The target is an IS200-like transposase domain from bacteria, a member of a family of enzymes that move DNA segments around genomes. The binder is an antibody Fv, with a heavy chain (HC) and a light chain (LC). Residues are numbered sequentially along each chain, not by an antibody scheme. Every structure and every verdict below comes from computational prediction; nothing here has been measured.

Target sequence: MSYTNLFYHIVFSTKDRRPVLSDELLPRVIHYIGGIVRQLRGQLLEGGGIEDHVHLAAIVHPASALADFIRTLKSNSTGWVHTTFPDKADFGWQDGYAAFTVSSSVLPKVKHYIRSQKEHHKEMSFTEELIALLQKHGVEYDERYIGV

Starting design: VH: QVQLQQSDAELVKPGASVKISCKASGYNIEYSYIHWVKQKPEQGLEWIGYILLYLDIIKYNEKFKGKATLTADKSSSTAYMQLNSLTSEDSAVYFCKMLRGSYWGQGTTLTVSS VL: DIVMTQSQKFMSTSLGNRVSVTCKASQNVNYAVAWFQQKPGQSPKTLIYSAILRTSGVPDRFTGSGSGTDFTLTINNVQSEDLAEYFCQQSNGLSRTFGGGTKLEIK

Predicted structure:
Amino acid sequence: MSYTNLFYHIVFSTKDRRPVLSDELLPRVIHYIGGIVRQLRGQLLEGGGIEDHVHLAAIVHPASALADFIRTLKSNSTGWVHTTFPDKADFGWQDGYAAFTVSSSVLPKVKHYIRSQKEHHKEMSFTEELIALLQKHGVEYDERYIGV
Amino acid sequence: QVQLQQSDAELVKPGASVKISCKASGYNIEYSYIHWVKQKPEQGLEWIGYILLYLDIIKYNEKFKGKATLTADKSSSTAYMQLNSLTSEDSAVYFCKMLRGSYWGQGTTLTVSS
Amino acid sequence: DIVMTQSQKFMSTSLGNRVSVTCKASQNVNYAVAWFQQKPGQSPKTLIYSAILRTSGVPDRFTGSGSGTDFTLTINNVQSEDLAEYFCQQSNGLSRTFGGGTKLEIK
């Protein structure tokens, strides 16, 4: 018998960081992503974001390859947006993502941070936030080539 | 509504230090970027830096490293900026701001005079 | 540092006219541009963020446009209360820089 709690904080942006995730669209995209996560045998613990990116706190099934998991979230949500909103045929996600493991003791703070994205947080670019997360988690990066 | 109340104007001597406060009424500052901006007449606006308590991050404009020190106290919902080794070039109005500049403090005028 | 250039330091217009304030970045900043209004003796106020999005409570006659390196704040139907200085700011990456400002006068 195997026991796992594999918590991830996942972040990715809209293509070219276009500010297209409106107050109407963002919650619906997050809700749809939650459905995809369940189909992949995971659980969406928290979702949020602002106009140019999303944050997800999710449980990922141990049989899932993380890259394939995230690719499926992005491709299926793009297809759904195109089908549901014909005037948004140019909607897309930027290539790439950031993902960090989250301990159960830190999870409540991460969830609160994700909920706060829209109302209390955003006065800086996505790039600056991403760099801050990479630094906190000890991930190497080249400032000239940051994009997710 | 969030209101940012800054400490009163300061008149100080060269070489001294000053600590300017910015209190956010009814708001948990832990998850917000709190920025500081300097404004001199005729020189416009300069970004000093920001503090974000949640990620334990403080970022400074290189021009202000060693000059400014940013701190914050989440229990009092107050951010602070200390300016050290004051000269006449530090005479300016200093603003705190947050939430995409939806909220700016009223400004704190600092005068450095011998 | 990314330099933000507002080539016109002063502009004059009449009530009801359309005016456009421009801002050019020295390198690509995507959509990471904000526009601020500062009336004499007051704190700045954010009008536009992410190049094109209005802050809550800002009248519809203020619009932002552009991306990359060229940005415009357009004020339609100029009102007497629009007498102010207007600044752009970039926040792409790790730095922030302001434009030099454009003072709008109303004749």

In the starting model, both chains grip a surface of helices and loops. HC K97 forms a salt bridge with target E123, and LC R96 forms one with target E128. HC E30 pairs with target K109. Around these charges, HC Y31, Y54 and L55 pack along target helices, at residues such as H112, Y113 and K136, while LC Y31, S50 and I52 gather around target P19. This design is the first template, the one each variant is compared with until something replaces it.

What happens if K97, in the third CDR loop of the HC, becomes asparagine (K97N)? The substitution is predicted to be deleterious, so the template stays. K97 forms a salt bridge with target E123, whereas N97 has no reliably modelled position. Asparagine is polar but uncharged, so losing the ionic pair is a likely reason.

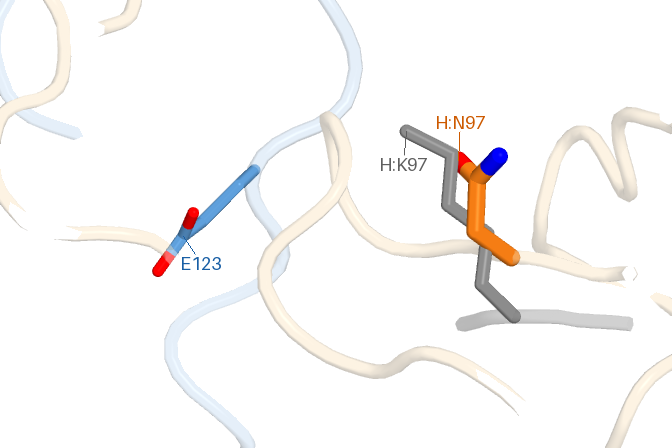
HC K97N, near target E123; the old side chain is gray, the new one orange and the target's residues blue. Throughout, dashed lines are the polar contacts of just the one model drawn; some don't hold up in repeat predictions, and the text doesn't count them.

What if two first-loop residues change together, E30D in the HC and Y31W in the LC? The pair is predicted to weaken binding, and neither is kept. HC E30 has a salt bridge with target K109, and LC Y31 packs on target R18 and P19. Neither replacement is placed dependably, so the contacts cannot say which substitution matters more.

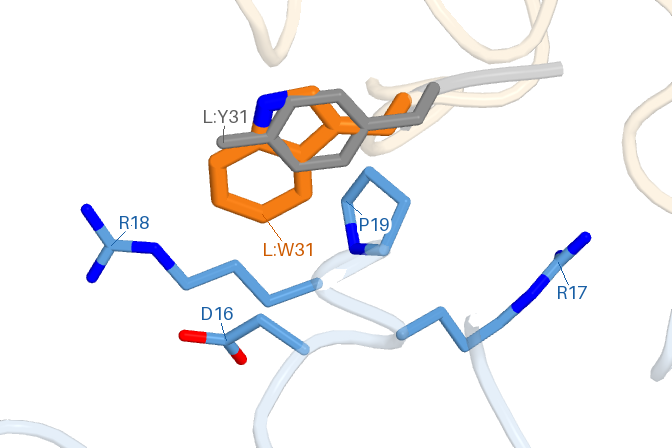
LC Y31W, near target D16, R17, R18 and P19.

L55 sits in the second CDR loop of the HC, packed on target L133 and K136. Would glutamine serve there (L55Q)? The modelled interaction gets weaker, and L55 remains. The model gives Q55 no trustworthy placement; a plausible reason is that a polar side chain replaces a greasy one beside target leucine.

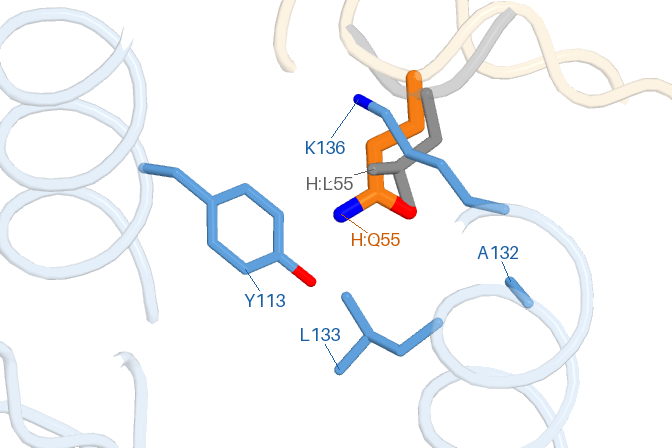
HC L55Q, near target Y113, A132, L133 and K136.

Can proline replace I52 in the second CDR loop of the LC (I52P)? This variant is predicted to be strongly deleterious, and the template is unchanged. I52 packs on target P19, but P52 cannot be positioned with confidence. Proline is also hydrophobic, so its rigidity, which may disturb the loop, is a likelier culprit than polarity.

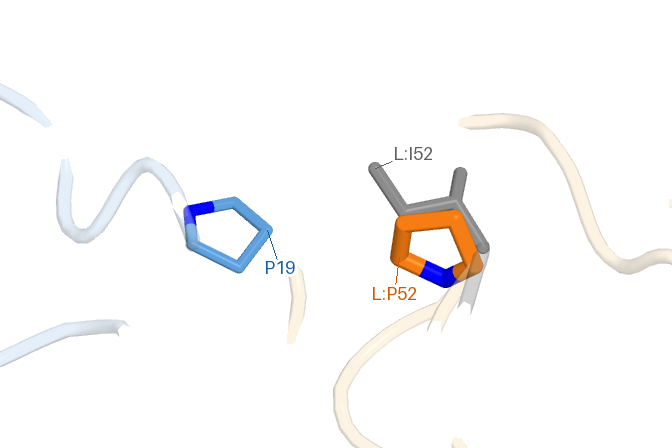
LC I52P, near target P19.

Now take Y33, in the first CDR loop of the HC, and make it glutamate (Y33E). This is predicted to be highly beneficial, and E33 joins the template. Oddly, its own listed contact is the same: both residues pack on target M124. Elsewhere, HC Y31 gains packing on target H120, HC Y54 an H-bond to the backbone of K109, and LC N92 one to the backbone of G147, while LC L94 loses I131. These gains fit the result, but do not show why glutamate brings them.

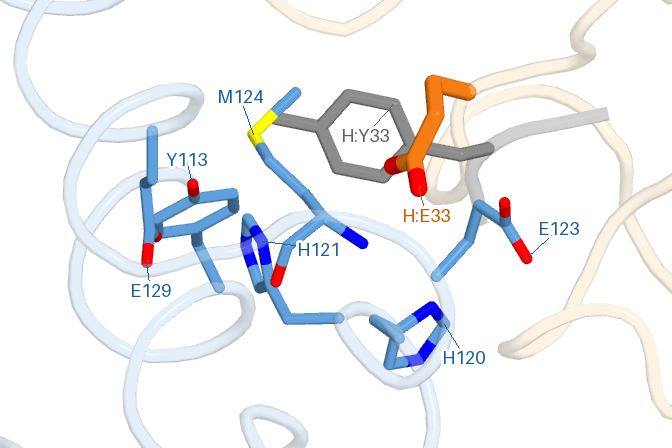
HC Y33E, near target Y113, H120, H121, E123, M124 and E129.

On this new template, how does L55Q in the HC fare alongside R96H in the LC's third CDR loop? The double variant is predicted to weaken binding severely, and neither substitution is adopted. L55 packs on target A132, L133 and K136; R96 packs on and forms a salt bridge with E128, and H-bonds to the backbone of E123. Both new residues lack a dependable pose. L55Q also did poorly alone on the earlier template, but the share owed to R96H stays unknown.

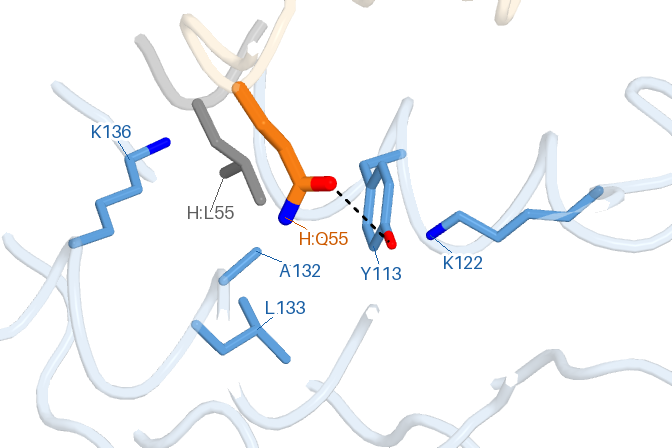
HC L55Q, near target Y113, K122, A132, L133 and K136.

If E33 packs on a methionine, would isoleucine suit the spot better (E33I)? The substitution is predicted to be strongly deleterious, so E33 is retained. Its packing on target M124 gives way to an I33 that the model cannot place reliably. Isoleucine is hydrophobic but uncharged, which suggests that the acid contributes something packing alone does not.

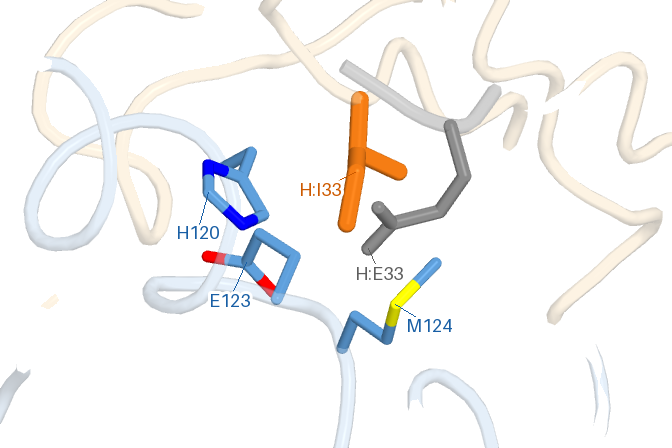
HC E33I, near target H120, E123 and M124.

What does S91, in the third CDR loop of the LC, do if it becomes aspartate (S91D)? The modelled interaction gets much weaker, and serine stays. S91 uses its backbone to H-bond with target S125; D91 instead lies near target E128, another negative charge. Repulsion is the probable reason. The whole pose shifts, and new HC contacts, including one from Y50 to E128, do not compensate.

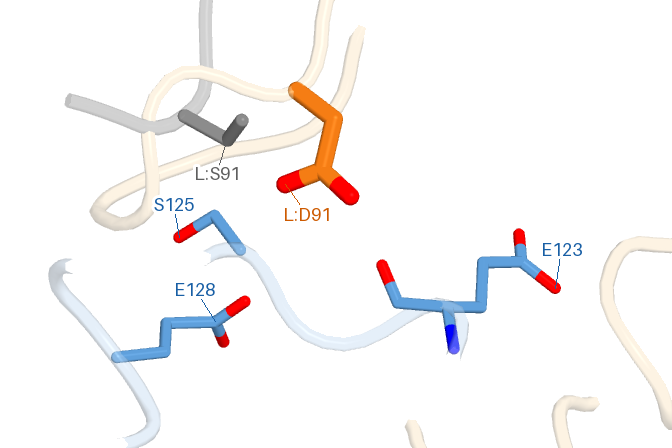
LC S91D, near target E123, S125 and E128.

Could a smaller K97S in the HC work when paired with a bulkier L94F in the LC? Together they are predicted to be highly deleterious, and both are dropped. K97's salt bridge with target E123 shrinks to a marginal touch from S97. L94 packs on E143, while F94 only grazes E128 and I131. Loss of the lysine's charge echoes K97N, though the pair cannot be separated here.

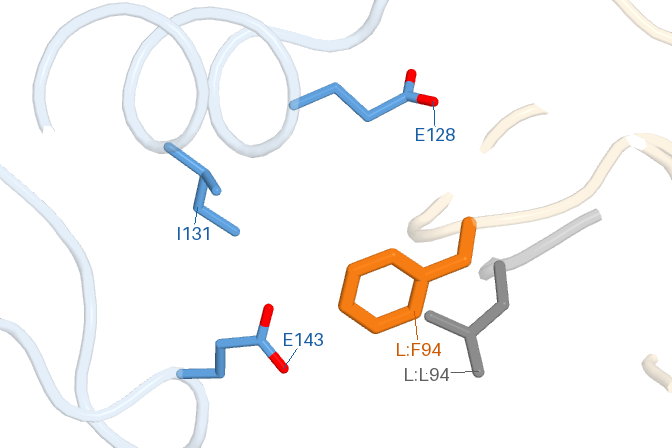
LC L94F, near target E128, I131 and E143, with the old binder laid onto the new pose.

N30, in the first CDR loop of the LC, packs on target D16 and R17 and H-bonds to the backbone of G147. Is isoleucine an improvement (N30I)? It is predicted to be deleterious, and the template holds. I30 keeps only the packing on R17. An isoleucine side chain cannot H-bond, which probably explains part of the loss.

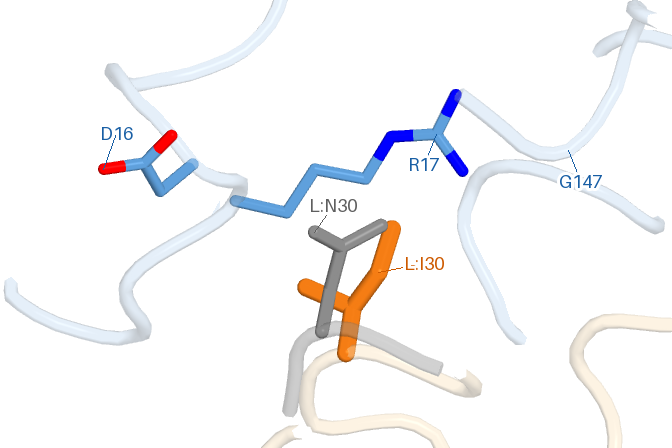
LC N30I, near target D16, R17 and G147.

Does LC Y31 need its ring, or will leucine do (Y31L)? The variant is predicted to weaken binding, so tyrosine remains. Y31 packs on target R18 and P19, L31 on P19 alone. Leucine is smaller and not aromatic, a reasonable cause for the lost arginine contact. The pose also shifts, with HC Y31 moving from H120 to K109 and Y113.

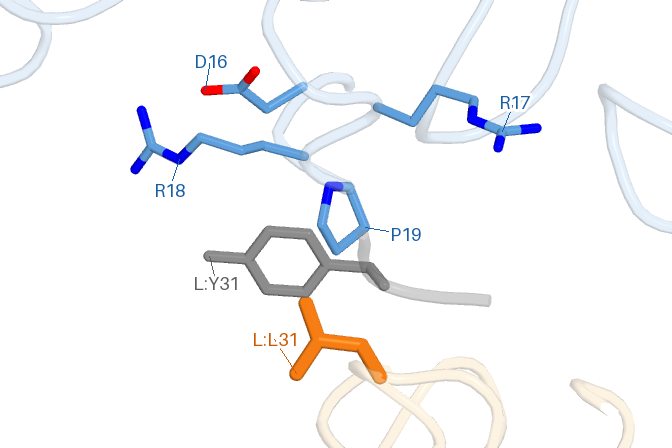
LC Y31L, near target D16, R17, R18 and P19.

What if lysine goes in twice, as E33K in the HC and R96K in the LC? The modelled interaction gets far weaker, and neither is carried forward. E33's packing on target M124 and R96's contacts with E123 and E128 are replaced by two lysines without a dependable position. E33K reverses a charge while R96K preserves one, so the first is the more obvious suspect, but this variant cannot prove it.

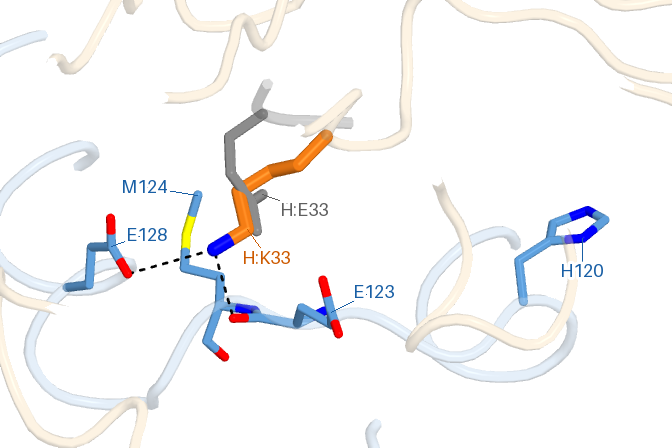
HC E33K, near target H120, E123, M124 and E128.

Y54, in the second CDR loop of the HC, packs on target K109 and Y113 and H-bonds to the backbone of K109. Can leucine take over (Y54L)? Yes: the substitution is predicted to be beneficial, and L54 enters the template. It loses the H-bond but packs on K109, H112 and Y113, so a compact hydrophobic side chain seems to fit this helix well. Meanwhile, HC E33 turns from M124 to H121, with packing and an H-bond.

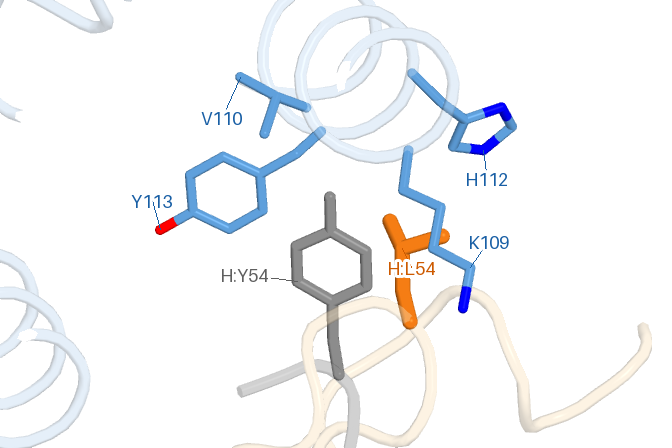
HC Y54L, near target K109, V110, H112 and Y113.

With E33 now on target H121, would the shorter acid be as good (E33D)? The variant is predicted to be deleterious, so glutamate stays. D33 keeps the H-bond to H121 but packs on M124 instead of H121. The charge is unchanged, so the shorter reach is the likely difference.

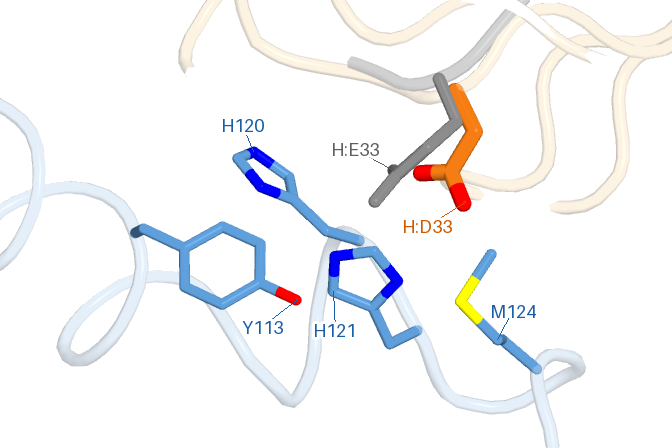
HC E33D, near target Y113, H120, H121 and M124.

Next come two larger aromatics in the LC, N30W in the first CDR loop and T55Y in the second. Do they help? Together they are predicted to strengthen binding, and both join the template. W30 keeps N30's packing on target R17 and its H-bond to the backbone of G147, and adds packing on D16 and V148. T55 has no steady contact, while Y55 packs on K122 and E123. Broader aromatic surface is a fair explanation, but the credit cannot be divided.

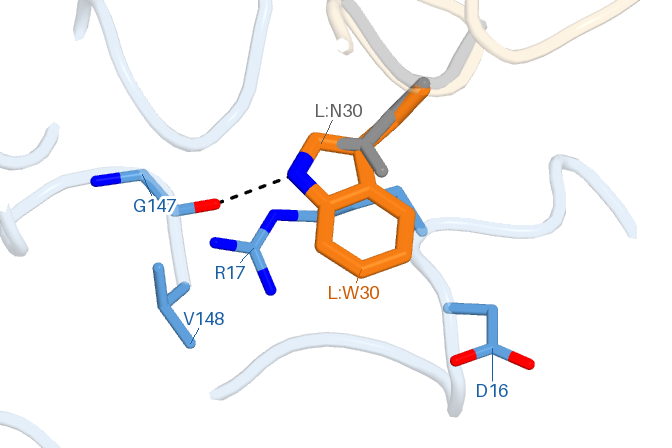
LC N30W, near target D16, R17, G147 and V148.

How about Y27K in the HC's first CDR loop with G93L in the LC's third? The pair is predicted to be deleterious, and the template is left alone. Y27 packs on and H-bonds to target H120, whereas K27 has no steady contact. L93 merely brushes T127, I131 and E143, and W30 loses its H-bond to G147. Losing the tyrosine's ring may contribute, though G93L could too.

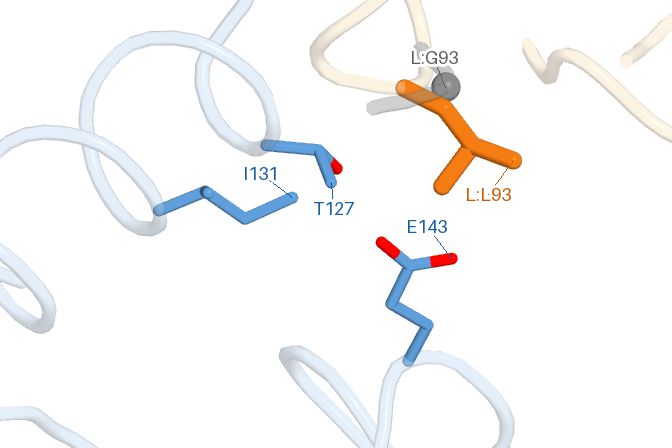
LC G93L, near target T127, I131 and E143.

The best design overall is therefore the start plus HC Y33E/Y54L and LC N30W/T55Y, predicted to bind far better than the starting design.

Final design: VH: QVQLQQSDAELVKPGASVKISCKASGYNIEYSEIHWVKQKPEQGLEWIGYILLLLDIIKYNEKFKGKATLTADKSSSTAYMQLNSLTSEDSAVYFCKMLRGSYWGQGTTLTVSS VL: DIVMTQSQKFMSTSLGNRVSVTCKASQNVWYAVAWFQQKPGQSPKTLIYSAILRYSGVPDRFTGSGSGTDFTLTINNVQSEDLAEYFCQQSNGLSRTFGGGTKLEIK

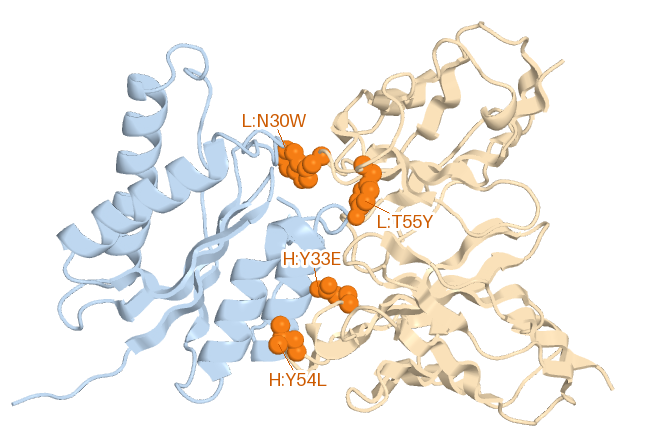
The whole final complex, with the target pale blue, the binder pale orange, and the side chains that differ from the start shown as orange spheres.

What do the predictions favor against this target? First, a positive charge facing its acidic patch: HC K97 pairs with target E123, and asparagine alone does not replace it. LC R96, paired with E128, looks similar, but was changed only in company. Avoid adding acid nearby, as S91D does. Second, an acid with glutamate's reach at HC 33, close to target H121; tyrosine, isoleucine and aspartate all rank lower there. Third, hydrophobic side chains at HC 54 and 55 along the helices holding K109, Y113 and K136, with leucine preferred over tyrosine at 54 and over glutamine at 55. Fourth, on the LC side, tyrosine at 31 and isoleucine at 52 around target P19, where leucine and proline respectively do worse. At LC 30, the favored residue can both pack and H-bond, as tryptophan does and isoleucine cannot, though tryptophan's benefit was seen only together with Y55. HC Y27, on target H120, is worth keeping, with the same caution about paired changes.